Mutating a minibinder against an OmpA family protein

A tryptophan on a helix marks the site, flanked by polar helix residues and neighbouring strands. The target is an OmpA family protein from Enterobacterales, possibly a single domain of it, and the binder is a helical design of 90 residues.

Target sequence: VQFKGNTKLTKDAQAVLAAAAAQLKANPTCNVKVIGYGASSKSAQQQSWERVNAVIKYLVEKQGIAESRLLFVYAQDGDANTVDLQGTTE

Starting binder: SLADELQRMANNIFSYAVSGPVEESIKEIRKIKKEMEKFLGKKASKALSKLVDAAVESLETDTDKDNKEFLKRWNEFQSELNRFLKKLAQ

Predicted starting complex, target first:
């Protein structure tokens, strides 16, 4: 999903996340990696975290996904305005 | 569930590690570490300790080197935590 320089989920991002949540509910053995990107300053890390947290909170609070199914990891090469979701098994 | 609580506690450590005030964040991170250690196995607890040390250093220095080390330890800890949580579910 894409952010527009802030940490607020767009309606398009919410629709993508709702579809991902439906897939997680249909496939209870799957987890999702929530992948953040960013620079090496604390300020950039905080902004990246707030974006990741917005995604996680939406999935947990609005879609009912168990927090233990959402694995936050950090990748060095990527757009700081992007939070990627990558399905996993086991 | 315990798995959900542990993942939430881990994410709270990340939140404090990328935000200030520095002294309060370090205090909260160490408090969470003590709580998580009660439930983790030896490998996950060791990874947690390394993560906390890196988080504290990165908060105190806010250098490119220390911030990168923190993210490395975060990813390593998430890997060990995920392995532990899968064992917990068995």
């Amino acid at each position: 999903v894409q952010f527009k320089g802030n940490t607020k989920l767009t309606k398009d991002a919410q629709a993508v996340l709702a579809a991902a949540a439906a897939q997680l509910k249909a496939n209870p053995t799957c987890n999702v990696k929530v992948i953040g990107y960013g620079a090496s300053s604390k300020s950039a890390q905080q902004q990246s975290w707030e974006r990741v947290n917005a995604v996680i909170k939406y999935l947990v609070e609005k879609q009912g996904i168990a927090e233990s199914r959402l694995l936050f990891v950090y990748a060095q090469d990527g757009d700081a305005n992007t939070v990627d979701l990558q399905g996993t098994t086991e | 569930s315990l798995a959900d609580e542990l993942q939430r506690m881990a994410n709270n450590i990340f939140s404090y590690a990328v935000s200030g005030p520095v002294e309060e964040s370090i205090k909260e991170i160490r408090k969470i570490k003590k709580e998580m250690e009660k439930f983790l196995g030896k490998k996950a607890s060791k990874a947690l300790s390394k993560l906390v040390d890196a988080a504290v250093e990165s908060l105190e220095t806010d250098t490119d080197k220390d911030n990168k080390e923190f993210l490395k330890r975060w990813n390593e800890f998430q890997s060990e935590l995920n392995r532990f949580l899968k064992k917990l579910a068995q």

All structures and binding outcomes here are computed predictions, with no experiment behind them. In the starting model, the binder's first helix lies against target Trp49 and Glu67, while its fourth runs from target Ser40 past Phe72 to Glu90. Mutations are always in the binder, and each variant is built on and compared with the best design so far.

Q: The backbone of Ala17 hydrogen-bonds to target Lys42, and Leu71 rests against target Gln45 and Tyr74. What happens with serine in place of Ala17 and arginine in place of Leu71?

A: Predicted binding is about the same, and neither mutation is kept. Ser17 retains the backbone bond. Arg71 adds a hydrogen bond to target Ser40, perhaps offset by binder Asn67 losing target Gln45.

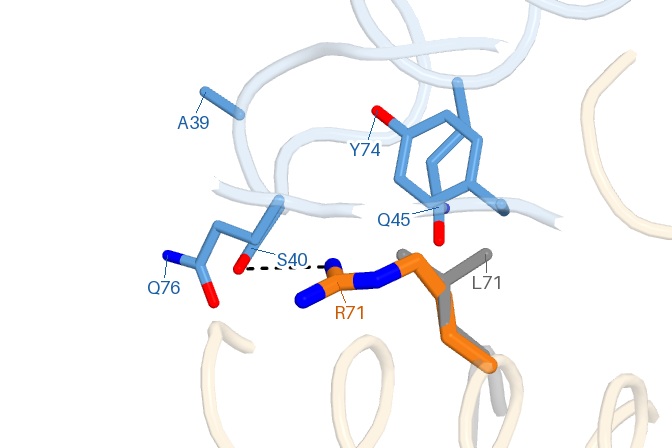
Arginine (orange) in place of Leu71 (gray), with target Ser40, Gln45 and Tyr74 (blue). Throughout, dashed lines are the polar contacts of just the one model drawn; the description keeps to bonds found in a majority of the models.

Q: Lys68, on the fourth helix, has no lasting target contact. Does arginine in place of Lys68 matter?

A: The modelled interface holds level, although Arg68 reaches target Ser40. Lysine stays.

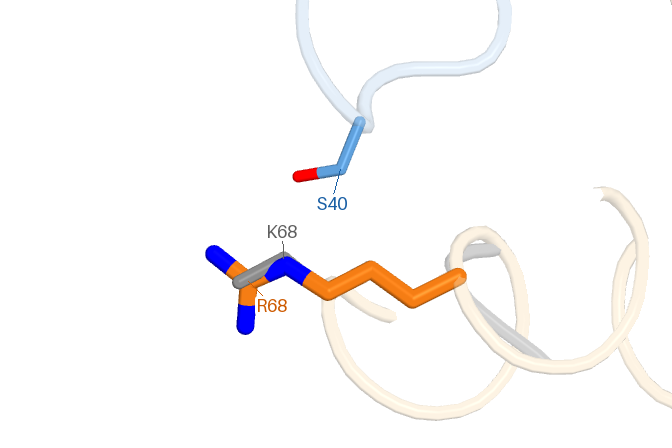
Arginine in place of Lys68, beside target Ser40.

Q: Ala17 bonds to target Lys42, which Leu59 on the third helix only grazes. What about glycine in place of Ala17 and methionine in place of Leu59?

A: Predicted binding hardly moves, and both are dropped. The contacts persist, probably because a backbone bond needs no particular side chain.

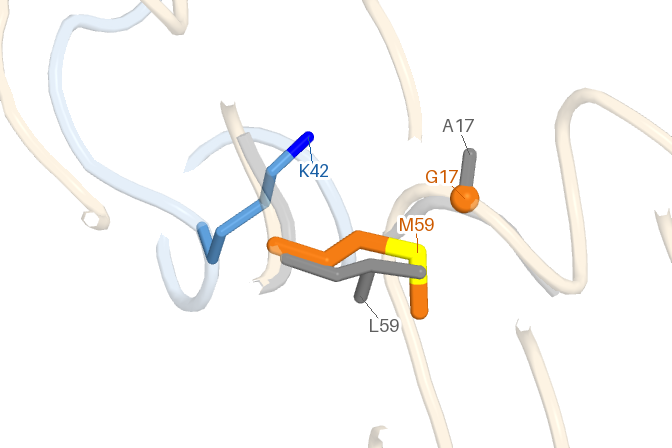
Glycine in place of Ala17 and methionine in place of Leu59, near target Lys42.

Q: Phe14, on the first helix, lies against target Trp49 and Phe72. How does isoleucine in place of Phe14 fare?

A: It is predicted to bind about as well and is not adopted. Ile14 touches both rings plus target Tyr74, suggesting that a hydrophobic side chain here need not be aromatic.

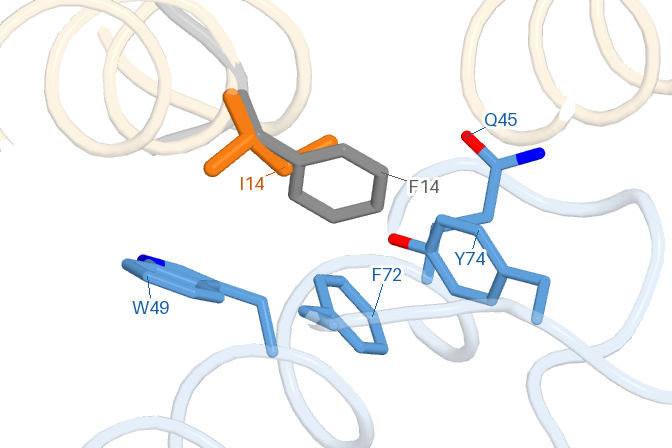
Isoleucine in place of Phe14, among target Trp49, Phe72 and Tyr74.

Q: Gln78, on the fourth helix, skims target strand residues Leu71, Phe72 and Val73. What does tryptophan in place of Gln78 do?

A: The modelled interface deteriorates sharply, so glutamine stays. Trp78 presses on target Leu71 and Phe72, but binder Asp4 loses its hydrogen bonds to target Glu67 and Ser68. The bulky ring may shift the whole binder.

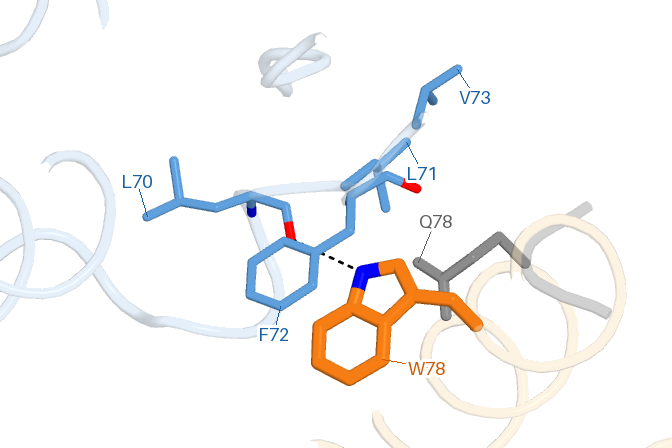
Tryptophan in place of Gln78, with target Leu71, Phe72 and Val73.

Q: Asp64, at the start of the fourth helix, brushes target Ser40. What follows from glutamate in place of Asp64?

A: Predicted binding is essentially unchanged, and aspartate remains. The longer side chain rests on Ser40 and preserves the negative charge.

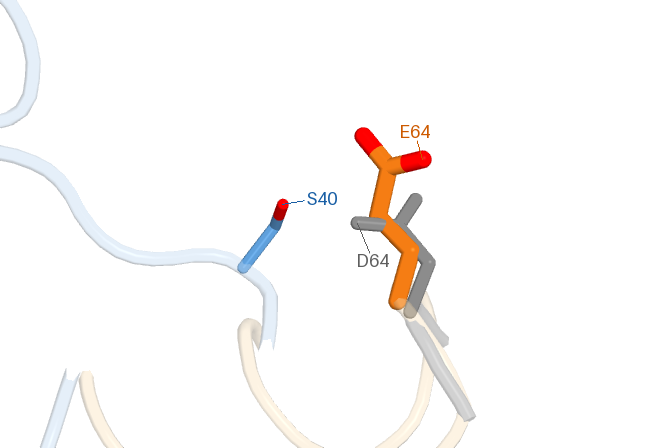
Glutamate in place of Asp64, beside target Ser40.

Q: Phe14 contacts target Trp49 and Phe72, while Leu85 on the fourth helix just reaches target Ser68. What about leucine in place of Phe14 and glutamate in place of Leu85?

A: The modelled interface is comparable, and neither is retained. Glu85 stays marginal, while Leu14 meets the same three rings as isoleucine did, again suggesting that hydrophobic contact suffices.

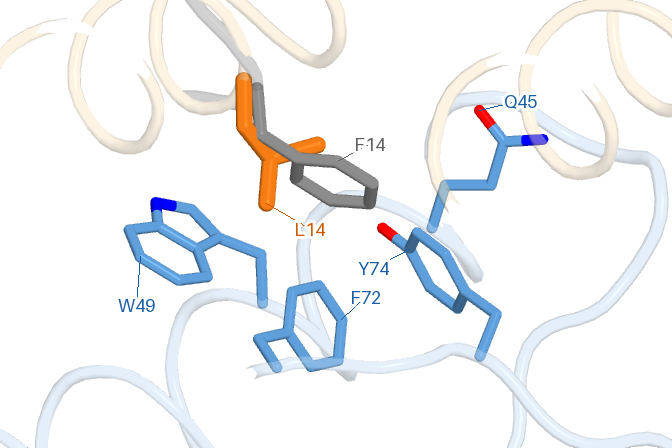
Leucine in place of Phe14, among target Trp49, Phe72 and Tyr74.

Q: Gln78 only skims the target strand around Phe72. How does asparagine in place of Gln78 compare?

A: It is predicted to bind similarly and is set aside. Asn78 hydrogen-bonds to the Phe72 backbone, a gain possibly cancelled by binder Asn11 and Asp62 losing bonds to target Glu67 and Lys42.

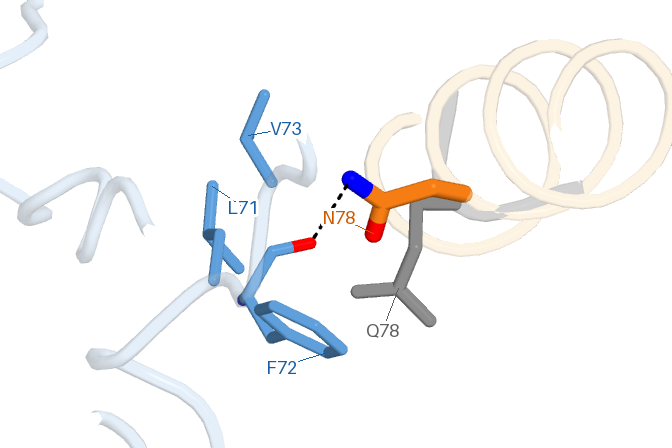
Asparagine in place of Gln78, with target Leu71, Phe72 and Val73.

Q: Val18 nestles against target Gln45, Gln46 and Trp49; Asn67 hydrogen-bonds to target Ser40 and Gln45 and touches Lys42. What comes of alanine in place of Val18 and tryptophan in place of Asn67?

A: The variant is predicted to bind worse and is discarded. Ala18 scarcely reaches the target, and Trp67 lies on Lys42 and Gln45 without those hydrogen bonds. Either loss could be responsible.

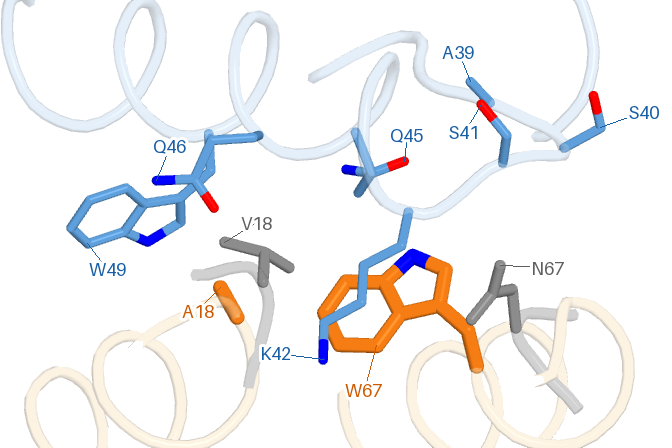
Alanine in place of Val18 and tryptophan in place of Asn67, with target Lys42, Gln45 and Trp49.

Q: Asp4, early in the first helix, touches target Ala66 and hydrogen-bonds to Glu67 and Ser68; Val18 covers target Gln45, Gln46 and Trp49. What about threonine in place of Asp4 and aspartate in place of Val18?

A: Predicted binding is far worse, and both are dropped. Thr4 loses the bonds, and Asp18 bonds to Gln45 but leaves Trp49. Lost anchoring and a partly buried charge may both contribute.

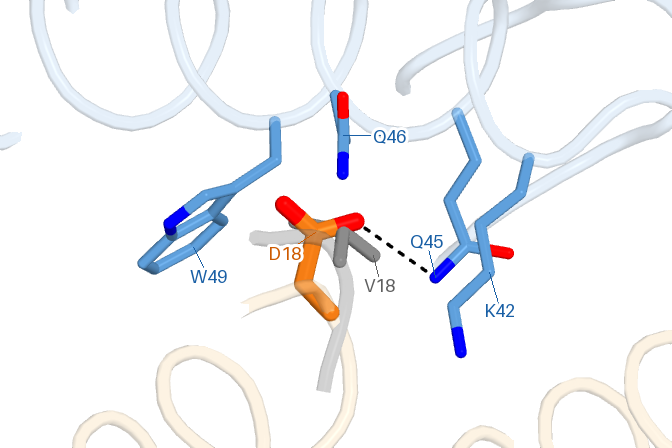
Aspartate in place of Val18, with target Gln45, Gln46 and Trp49.

Q: Ser19, in a loop, grazes target Gln46; Lys86, late in the fourth helix, bonds to the backbone of target Glu90. What happens with tyrosine in place of Ser19 and arginine in place of Lys86?

A: The modelled interface improves, making this the best design so far. Tyr19 lies on Gln46 and hydrogen-bonds to target Glu50, while Arg86 bonds to the backbone of target Thr29, Thr88 and Thr89. Tyrosine's reach and arginine's multiple donors may both help, but their effects cannot be separated.

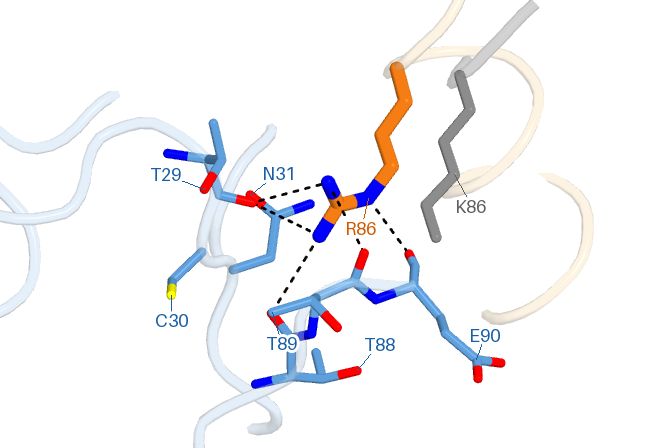
Arginine in place of Lys86, with target Thr29, Thr88, Thr89 and Glu90.

Q: Ala3 brushes target Ser68, and Arg73 has no stable target partner. Do proline in place of Ala3 and threonine in place of Arg73 matter?

A: Predicted binding stays level, and neither is kept. Neither gains a contact, so both positions seem peripheral.

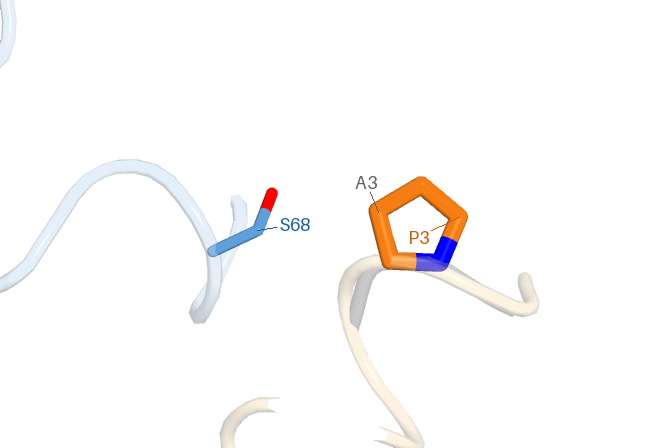
Proline in place of Ala3, near target Ser68.

Q: Arg8 forms a salt bridge with target Glu67, and Phe14 meets target Trp49 and Phe72. What about alanine in place of Arg8 and tyrosine in place of Phe14?

A: The modelled interface deteriorates, and the pair is rejected. Tyr14 keeps both ring contacts and bonds to the backbone of target Gln45. Ala8 loses the salt bridge, a plausible cause, though tyrosine's hydroxyl may also cost something.

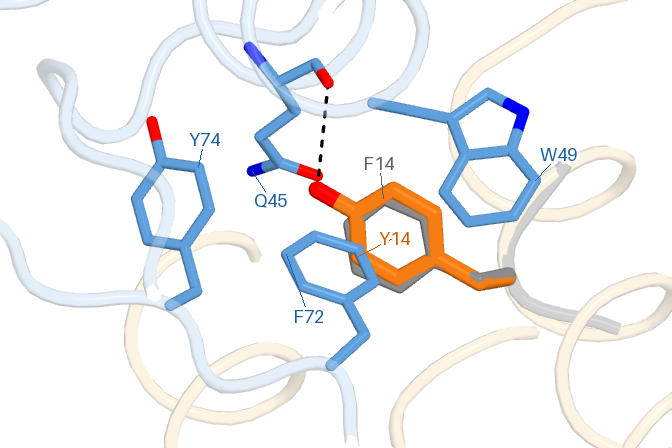
Tyrosine in place of Phe14, with target Gln45, Trp49 and Phe72.

Q: Asp4 hydrogen-bonds to target Glu67 and Ser68, and Asp64 now bonds to target Ser40. How do arginine in place of Asp4 and leucine in place of Asp64 fare?

A: This variant is predicted to bind much worse and is abandoned. Its placement is too uncertain to read contacts from, but neither new side chain can accept hydrogen bonds as aspartate does.

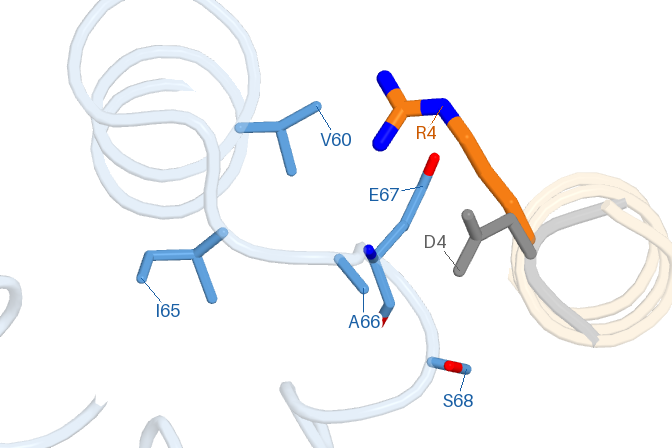
Arginine in place of Asp4, overlaid on the earlier design's pose, with target Ala66, Glu67 and Ser68.

Q: Asn11, midway along the first helix, touches target Trp49. What does leucine in place of Asn11 do?

A: The variant is predicted to bind better and becomes the best design so far. Leu11 contacts target Trp49, Ile56, Glu67 and Phe72, and binder Gln7 gains a bond to the backbone of target Leu70. Leucine probably suits this largely hydrophobic patch better than a polar amide.

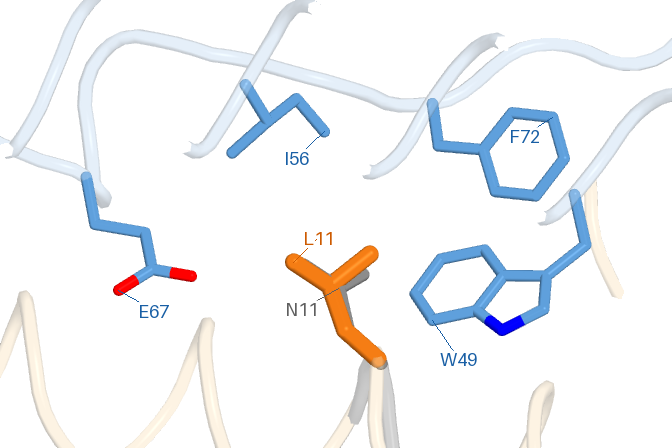
Leucine in place of Asn11, among target Trp49, Ile56, Glu67 and Phe72.

Q: Ser15 rests on target Trp49, while Arg73 still lacks a steady target partner. What about aspartate in place of Ser15 and threonine in place of Arg73?

A: The modelled interface is about as good, and neither is carried forward. Thr73 remains unengaged. Asp15 hydrogen-bonds to Trp49, but repulsion from nearby target Glu50 may cancel the benefit.

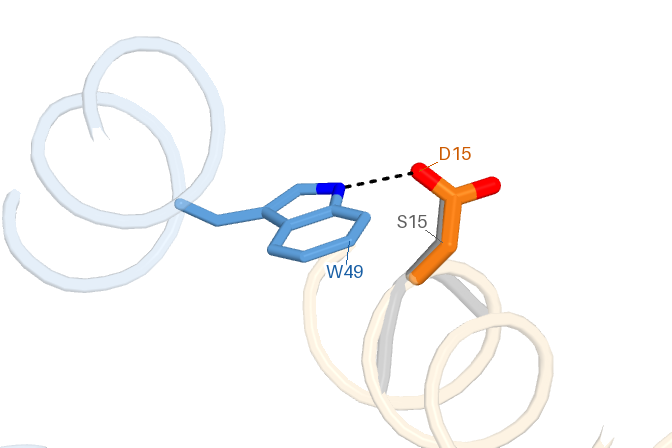
Aspartate in place of Ser15, beside target Trp49.

Q: Asp64 bonds to target Ser40, and Arg86 to the backbone of target Thr29 and Thr88 through Glu90. What follows from asparagine in place of both Asp64 and Arg86?

A: Predicted binding is far worse, so both are dropped. Asn64 switches to the backbone of target Lys42 and Ser43. Asn86 bonds to target Asn31 but loses arginine's backbone bonds. Shorter reach at 86 or the loss of either charge could explain this.

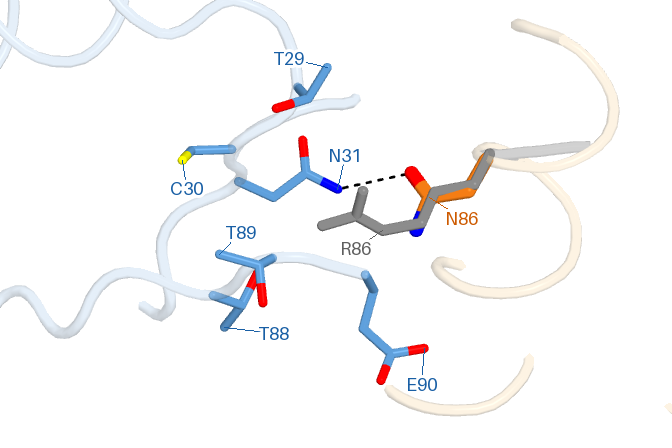
Asparagine in place of Arg86, with target Thr29, Asn31 and Glu90.

Q: Arg8 pairs with target Glu67, and Asp64 with target Ser40. What happens with tyrosine in place of Arg8 and phenylalanine in place of Asp64?

A: The modelled interface deteriorates greatly, and neither is kept. Tyr8 lies on Glu67, and Phe64 spreads over target Ala39 through Lys42 and Gln45, while binder Ala17 and Ser58 lose their bonds to Lys42. Extra packing apparently cannot replace the polar interactions.

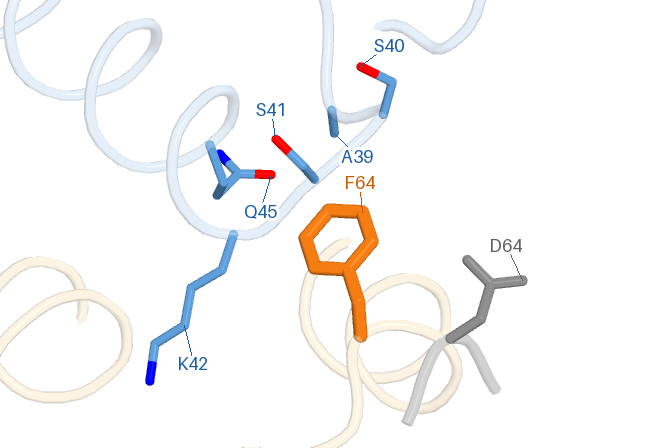
Phenylalanine in place of Asp64, with the old binder overlaid on the new pose, near target Ser40, Lys42 and Gln45.

Q: Asp4 bonds to target Glu67 and Ser68, and Ala17 to target Lys42. What about leucine in place of Asp4 and serine in place of Ala17?

A: The variant is predicted to bind worse and is discarded. Ser17 keeps its backbone bond, whereas Leu4 touches target Ala66 and Glu67 without hydrogen bonding. Leucine is the likelier cause, since an earlier variant tolerates Ser17.

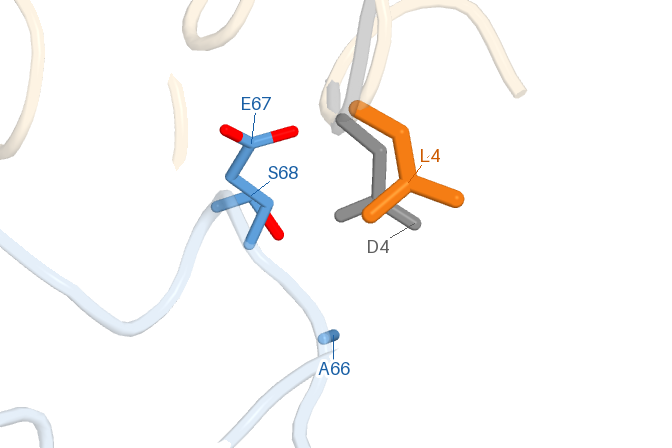
Leucine in place of Asp4, with target Ala66, Glu67 and Ser68.

The best design overall carries leucine in place of Asn11, tyrosine in place of Ser19 and arginine in place of Lys86. It is predicted to bind far better than the start, with a confidently modelled interface.

Final binder: SLADELQRMALNIFSYAVYGPVEESIKEIRKIKKEMEKFLGKKASKALSKLVDAAVESLETDTDKDNKEFLKRWNEFQSELNRFLRKLAQ

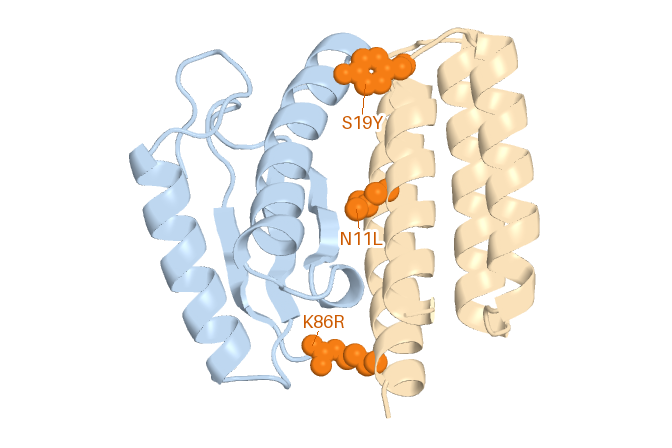
The final complex, with the target pale blue, the binder pale orange and the mutated side chains as orange spheres.

Against this target, the predictions favor a hydrophobic centre on target Trp49 and Phe72, supplied by leucine at binder position 11 and phenylalanine, leucine or isoleucine at 14. Around it they favor polar anchors: Asp4 for the backbone of target Glu67 and Ser68, Arg8 for the charge of Glu67, and an acidic residue at 64 for target Ser40. They also favor Val18 against target Gln45 and Gln46, Tyr19 reaching target Glu50, and Arg86 bonding to the target backbone around Thr88. These outer preferences rest mainly on paired mutations, so they are less certain individually.

The predictions argue against tryptophan at binder position 78, against shrinking or charging Val18, and against trading the charged anchors for hydrophobic bulk. An added contact often brings no predicted gain, so weigh it against the bonds lost elsewhere.